Minibinder design against a Saprolegniaceae ubiquitin-like domain-containing protein

The target is a ubiquitin-like domain-containing protein from Saprolegniaceae, possibly a single domain of it.

Target sequence: MEKLQLAIPTTRDVPDEESKVDDARRLQEEDIDIVFELPDGSEVQEKFKKGQTIAVLKSYLSMEFDLPMESLKLLHRDTTLIDPYTITDYPDLEALDHVRLRVKQSRK

Starting binder: SRLRMIRRRVEYAIFQALGRLSVVDIYRFVKEYKELYKYYRRRFRREDDEEELEKLAQEAYNKIKELVEKYEQ

This is the structural model for those sequences.
């Protein structure tokens, strides 16, 4: 089962497809408050747009706490969040206005 | 610290730029930013003169802005 972007970018525009794109764009502008549970047990809260990628979330942590980006994993419940995806790409996150994410740092 | 305050002055521009970048370029930006941050942190720790600290702060601010502008293409 392929997760294609809407008809793989070359599809000619139909009004319904453009309406779905506009709705997705509005959802991507919604805020979400994220509490990051850091590896040392501390927490930090920041606000993000739901259209932000997981890579952006990791960049915040990397710059704020001087953590190597390539060693960071963000988890929701036990699902690892993947760098190129946005918050809206995860059904369990899409509807939330606040969420807790665990931050793990790999040793190797 | 002085570097954290400088970052806050340009924070809007930083995250505006990051939001438009590919994953590869986000990683690249972060790597360059952290090298810049380490360099100025070392410079600030070695300087006691208030006038030189002010010059360093302006220099660091300008360098961070230049980095942001590099990625706003």
């Amino acid at each position: 089962m392929e997760k294609l972007q809407l008809a793989i970018p070359t599809t000619r525009d139909v009004p319904d497809e453009e309406s779905k794109v506009d709705d997705a764009r509005r959802l991507q502008e919604e805020d979400i408050d994220i509490v990051f549970e850091l590896p040392d047990g501390s927490e930090v809260q920041e606000k993000f747009k739901k259209g932000q990628t997981i890579a952006v979330l990791k960049s915040y942590l990397s710059m704020e706490f001087d953590l190597p980006m390539e060693s960071l994993k963000l988890l929701h419940r036990d699902t690892t969040l993947i760098d190129p995806y946005t918050i809206t790409d995860y059904p369990d996150l899409e509807a939330l206005d606040h969420v807790r994410l665990r931050v793990k740092q790999s040793r190797k | 610290s002085r570097l954290r305050m400088i970052r806050r002055r340009v924070e809007y521009a930083i995250f505006q730029a990051l939001g438009r970048l590919s994953v590869v370029d986000i990683y690249r930006f972060v790597k360059e930013y952290k090298e810049l941050y380490k360099y100025y942190r070392r410079r600030f720790r070695r300087e006691d003169d208030e006038e030189e600290l002010e010059k360093l702060a302006q220099e660091a601010y300008n360098k961070i802005k230049e980095l942001v502008e590099k990625y706003e293409q």

Every structure and every change in binding here is a prediction, not a measurement.

Step 1. V23P and Y27I alter binder helix 2. V23 rests on target A55, D83 and P84, while binder Y27 hydrogen-bonds to target K58 and D83 and lies against M69 and E70. The replacements may render the binder far less potent than the starting design. No reliable bound structure emerges. Proline can distort a helix and isoleucine lacks tyrosine's hydroxyl, so either could be responsible.

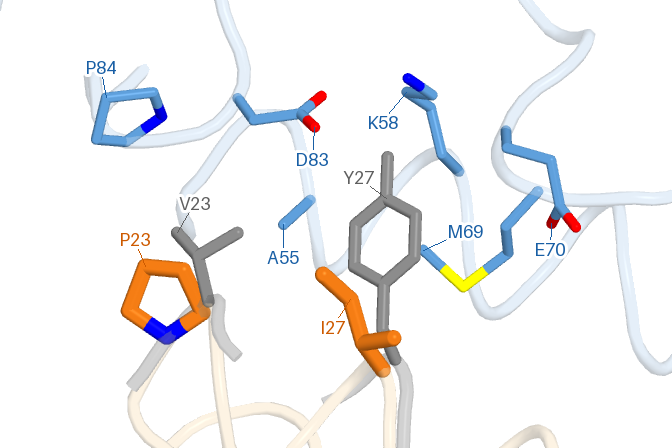
Y27I and V23P overlaid on the earlier pose, with old side chains gray, new ones orange, and target residues including K58, D83 and P84 blue. The close-ups each come from a single predicted structure, whose polar contacts are dashed; a bond that most other predictions lack is treated as absent in the text.

Step 2. R7A and L18D fall in helix 1, where R7 forms a salt bridge with target E64 and binder L18 grazes target V56, S59 and M63. Predicted affinity is greatly reduced. The binder cannot be placed with confidence, perhaps because a charge pair disappears while a carboxylate arrives beside a largely nonpolar patch.

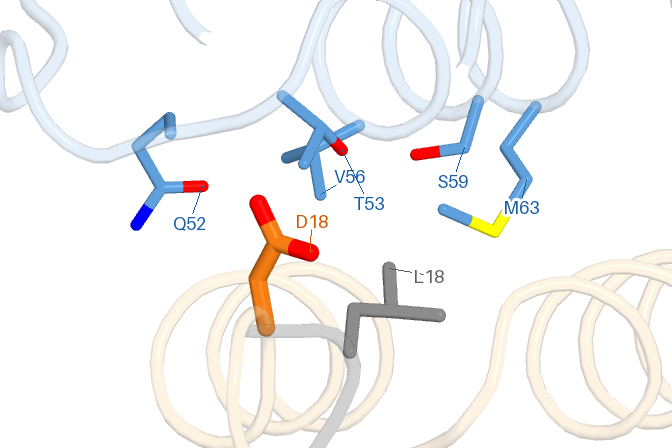
L18D overlaid on the earlier pose, near target V56, S59 and M63.

Step 3. R7N replaces the partner of target E64, and V30I changes a helix 2 residue seated on target S59, M63 and M69. The binder bearing both is predicted to underperform the starting design by far. Its placement is uncertain. Asparagine cannot form the salt bridge, and isoleucine may fit the valine's site poorly.

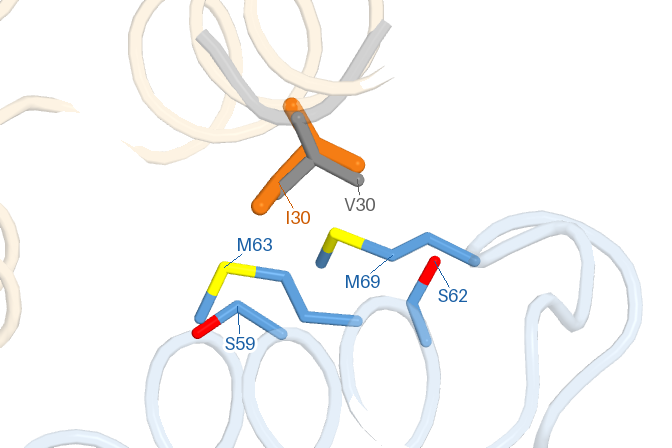
V30I with target S59, S62, M63 and M69.

Step 4. R7Y changes the same arginine, together with F15A in helix 1, where the ring covers target V56, Y60 and M63. In silico, affinity declines relative to the starting design. The binder shifts: Y7 meets target L6, A7, I8 and P9, binder A15 touches target P9, and binder K38 pairs with target D66. These contacts apparently do not repay those lost.

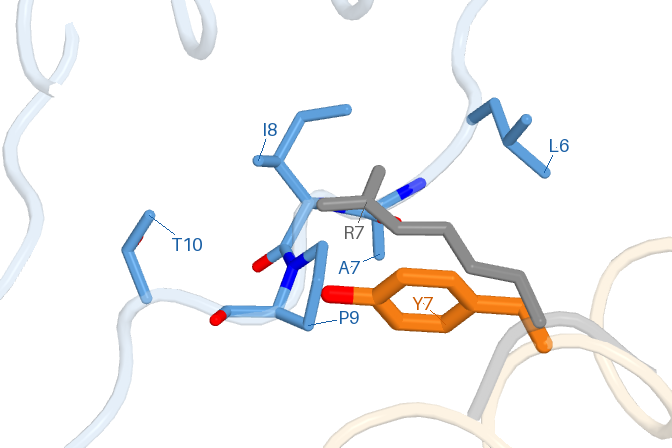
R7Y near target L6 through T10, with the old binder overlaid on the new pose.

Step 5. Y27S and K38R lie in helix 2. Y27 hydrogen-bonds to target K58 and D83, whereas binder K38 only brushes target D66. The pair may make the binder much less potent than the starting design. No dependable complex is modelled. Serine keeps a hydroxyl but probably lacks the reach and packing surface of tyrosine.

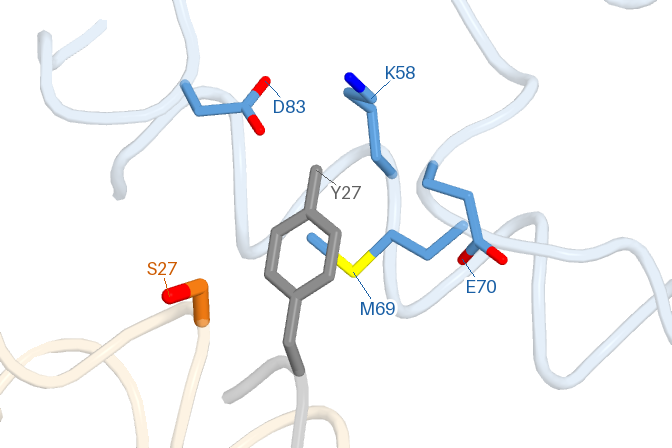
Y27S with target K58, M69, E70 and D83.

Step 6. F15L and Y33M replace two binder rings, the first touching target V56, Y60 and M63, the second reaching target M63 from helix 2. Computed affinity is sharply reduced. The binding mode is unresolved. Losing both rings around target M63 may leave too little nonpolar packing.

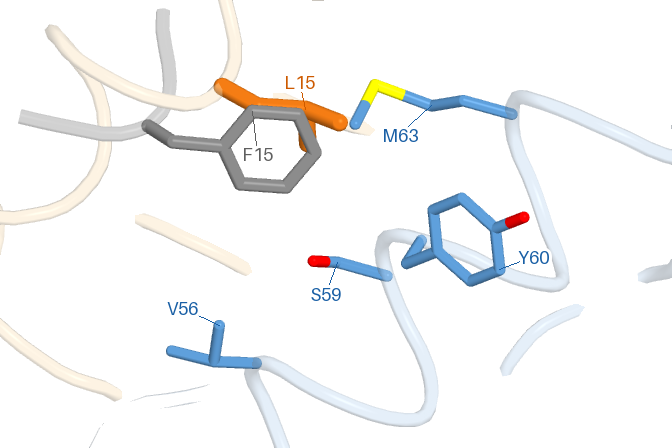
F15L overlaid on the earlier pose, near target V56, Y60 and M63.

Step 7. E11R joins F15L in helix 1. Binder E11 has no stable partner, and F15 lies on target V56, Y60 and M63. This variant is predicted to outperform the starting design by a wide margin and becomes the current lead. R11 forms salt bridges with target E46 and E64 and leans on Y60. Binder L15 touches target Y60 and makes a backbone hydrogen bond to Q52, while binder R7 and I14 gain packing on target E64 and M63, respectively. Reversing a negative charge near two glutamates plausibly turns repulsion into attraction, though neither replacement is tested alone.

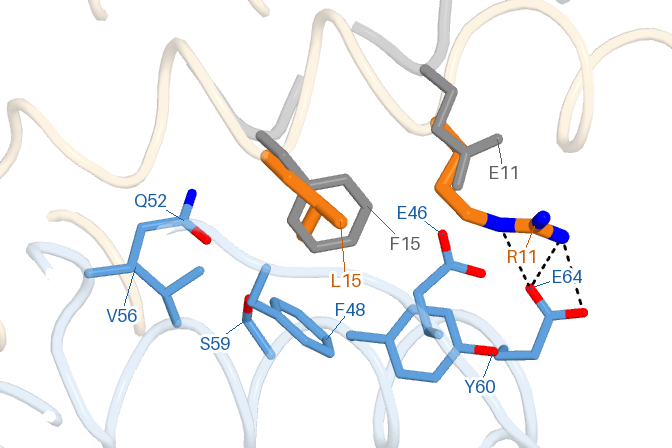
F15L and E11R near target E46, Q52, Y60 and E64, with the old binder overlaid on the new pose.

Step 8. K34R and K38R exchange two helix 2 lysines. K34 pairs with target D66 and hydrogen-bonds to S62 and the L67 backbone; binder K38 has no lasting contact. In silico, affinity improves, making this the current lead. Binder R34, R38 and R41 all form salt bridges with target D66. R34 also bonds to the backbone of that aspartate and lies along target L67 and P68. Binder R7 gains a bond to the target E64 backbone, while binder L15 lets go of target Q52 and Y60. Arginine's broad charged group may engage the aspartate better than lysine's amine.

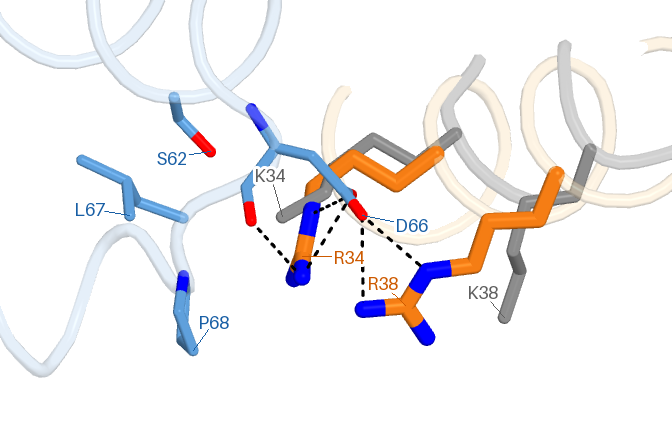
K34R and K38R with target S62, D66, L67 and P68.

Step 9. Y27K replaces the ring among target K58, M69, E70 and D83, and R34A replaces the arginine along target D66, L67 and P68. Together they may leave the binder far less potent than the current lead. K27 touches target M69 and pairs with D83, but binder A34 holds nothing. One new salt bridge seems a poor exchange for the lost hydrogen bonds and packing.

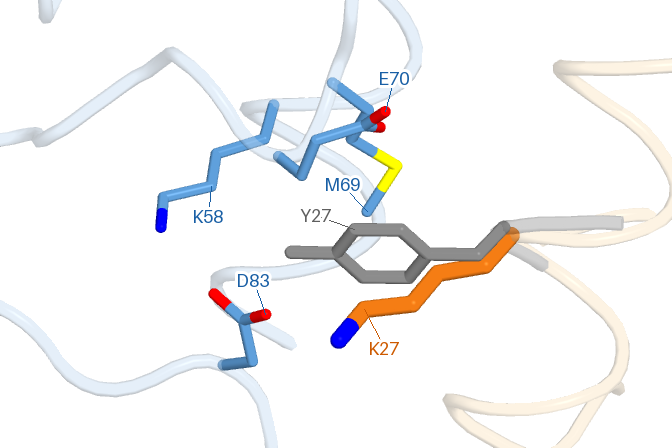
Y27K with target K58, M69, E70 and D83.

Step 10. I14V alters a helix 1 contact with target M63, and V23R alters the contact with target A55, D83 and P84. Predicted affinity is reduced. V14 still reaches target M63 and binder R23 pairs with target D83, but binder I26, Y27 and R41 lose their links to target A55, K58 and D66, respectively. Accommodating the long arginine may unsettle helix 2.

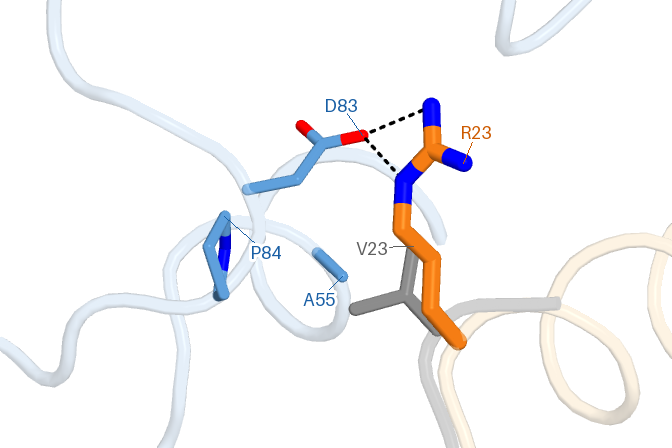
V23R with target A55, D83 and P84.

Step 11. V23K changes the same valine, and Y33M replaces the ring on target M63. The binder bearing both is expected to fall far behind the current lead. The pose moves, and K23 finds no regular partner. Binder M33, R34 and Y37 touch target M63, while binder I26 leaves target A55 and binder R7 loses contacts with target E64. Position 23 may need a compact nonpolar side chain, although Y33M could share the blame.

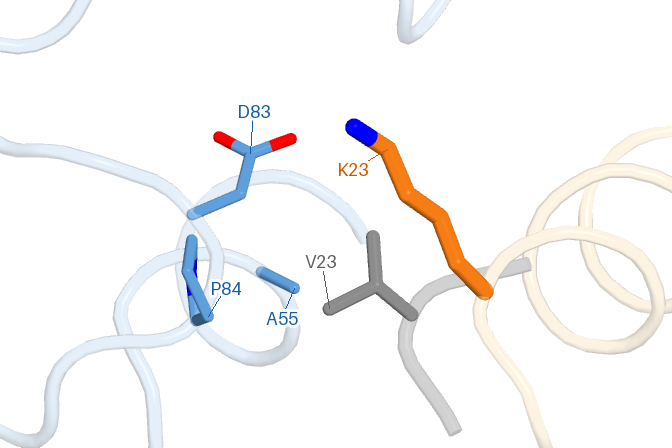
V23K with target A55, D83 and P84.

Step 12. L15M and G19N sit in helix 1. L15 now only skims the target around F48, Q52 and Y60, and binder G19 just reaches target V56. In silico, affinity is on par with the current lead, which is kept. M15 remains loosely engaged, and N19 hydrogen-bonds to target Q52. That bond may do little more than replace bonds to water.

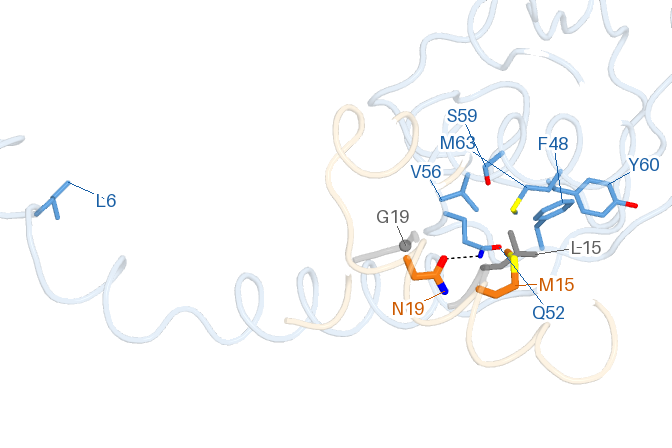
L15M and G19N near target F48, Q52, V56 and Y60.

Step 13. L53K and Y61E change helix 3 residues with no persistent target contact. They may render the binder about as potent as the current lead, and are not carried forward. Neither new residue engages the target, which probably explains the tolerance.

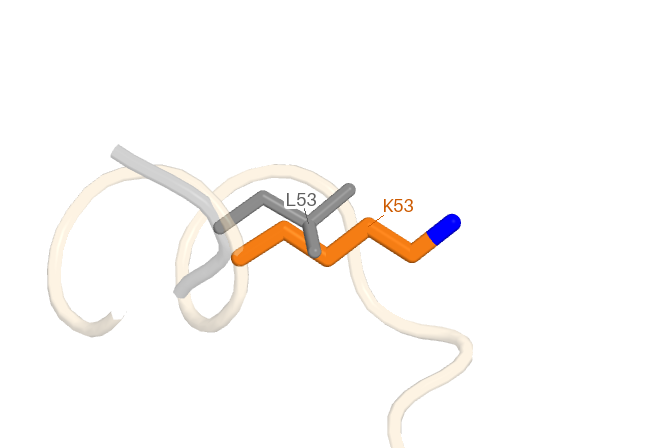
L53K, with no target residue near enough to draw.

Step 14. R4N changes a helix 1 residue presently without a stable partner, and I26G changes a helix 2 residue resting on target A55 and M69. Modelled affinity is greatly reduced. Neither new residue holds the target, and binder Y27 loses its bond to target K58 and its packing on E70. Glycine likely leaves a gap and loosens the helix beside the tyrosine.

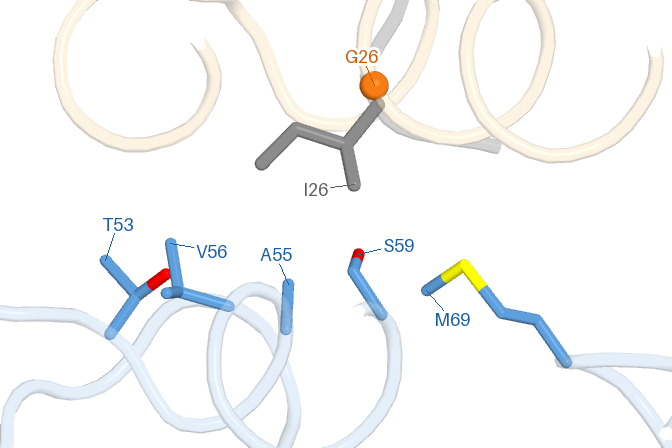
I26G near target A55, V56, S59 and M69.

Step 15. V23M and V30M replace the valines facing target A55, D83 and P84 and target S59, M63 and M69, respectively. The variant is predicted to underperform the current lead. Both methionines keep those partners, and M30 adds target S62. However, binder I26 loses target A55 and M69, and binder F29 loses target M63. The longer side chains may prop helix 2 away from the surface.

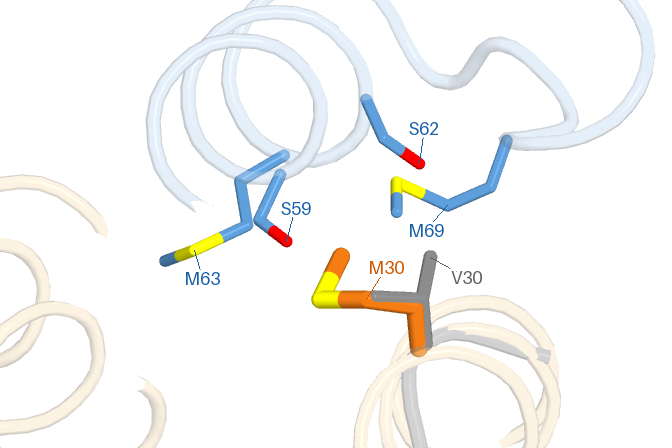
V30M with target S59, S62, M63 and M69.

Step 16. R11W replaces the arginine bridging target E46 and E64, and R41D replaces a helix 2 partner of target D66. In silico, affinity roughly matches that of the current lead, which stays. D41 makes no regular contact, but W11 lies against target E46, Y60 and M63, and binder L15 gains target F48 and Q52. Added packing may offset the missing salt bridges.

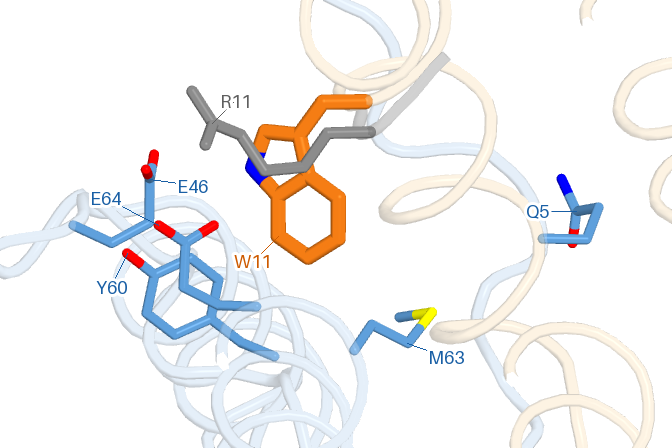
R11W near target E46, Y60, M63 and E64.

Step 17. Q16D in helix 1 and A60F in helix 3 replace residues with no sustained target contact. They may render the binder more potent, and this variant becomes the current lead. Neither new side chain engages the target. Binder L15 regains target Y60, while binder F29 leaves target M63. The contacts do not explain the gain.

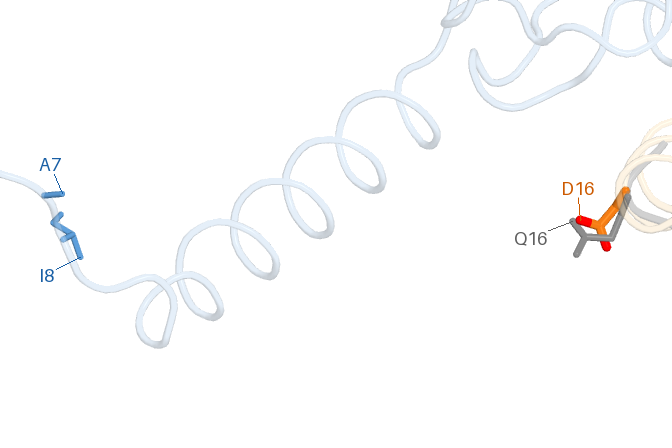
Q16D with target A7 and I8.

Step 18. R11G replaces the side chain touching target E46, Y60 and E64, and Y33E replaces the ring on target M63. Predicted affinity is far below that of the current lead. E33 still meets target M63, but binder G11 holds nothing, and binder R7 and Y12 lose their bonds to target E64 and E46, respectively. Helix 1 probably loses an anchor, and glutamate may be a poor neighbor for methionine.

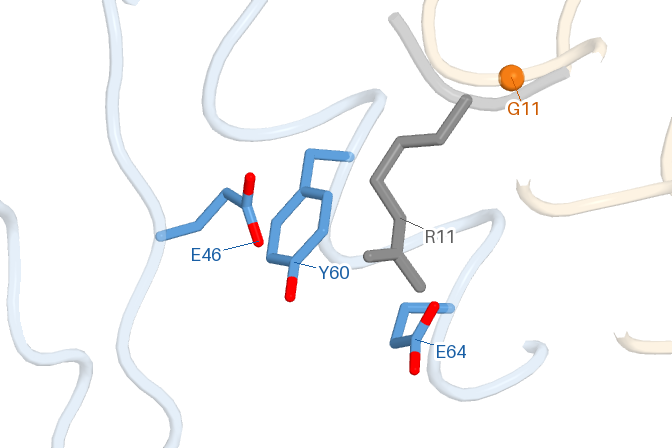
R11G with target E46, Y60 and E64.

Step 19. I14M and Y33M change two binder residues that both touch target M63. The resulting binder is predicted to underperform the current lead. Both methionines keep that contact and binder Y37 joins them. Binder R8 pairs with target E46, but binder R7 loses its bond to the target E64 backbone. Flexible methionines may pack less firmly than a branched chain and a ring.

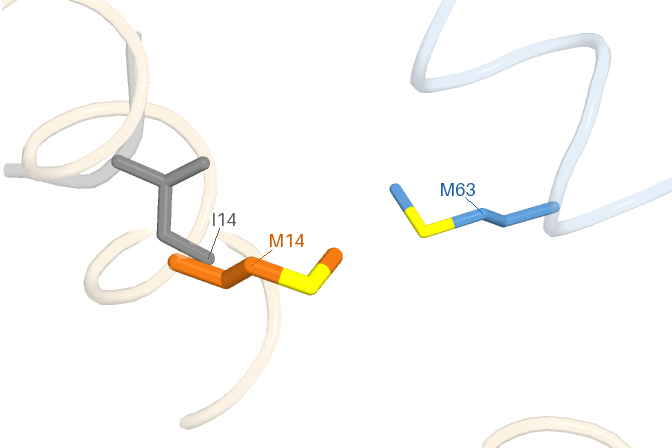
I14M beside target M63, with the old binder overlaid on the new pose.

The best design overall comes from step 17 and carries E11R, F15L, Q16D, K34R, K38R and A60F. It is predicted to bind far better than the starting design, with a confidently modelled interface.

Final binder: SRLRMIRRRVRYAILDALGRLSVVDIYRFVKEYRELYRYYRRRFRREDDEEELEKLAQEFYNKIKELVEKYEQ

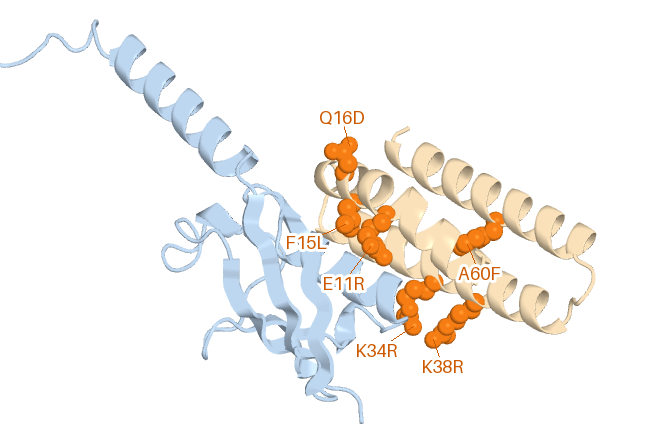
The final complex, with the target pale blue, the binder pale orange and side chains that differ from the start as orange spheres.

The predictions favor a closely fitted nonpolar center flanked by positive charge. On binder helix 2, compact V23, I26 and V30 cover target A55, S59, M63, M69 and P84. Binder Y27 supplies both a ring and hydrogen bonds to target K58 and D83. Binder I14 and Y33 meet target M63, and binder L15 meets target V56 and Y60.

At the edges, the models favor binder R7 and R11 toward target E64 and E46, supported by binder Y12, and arginines at binder 34, 38 and 41 around target D66. Position 11 seems to need a large side chain that is not acidic, since tryptophan is also tolerated, even alongside the loss of R41.

The predictions disfavor proline or long side chains at binder 23, glycine at 11 or 26, larger residues at 30, and replacing R7, Y27 or Y33. Because replacements come in pairs, each of these preferences is an inference. A new salt bridge or extra contact is not expected to help if it displaces neighbors that already fit.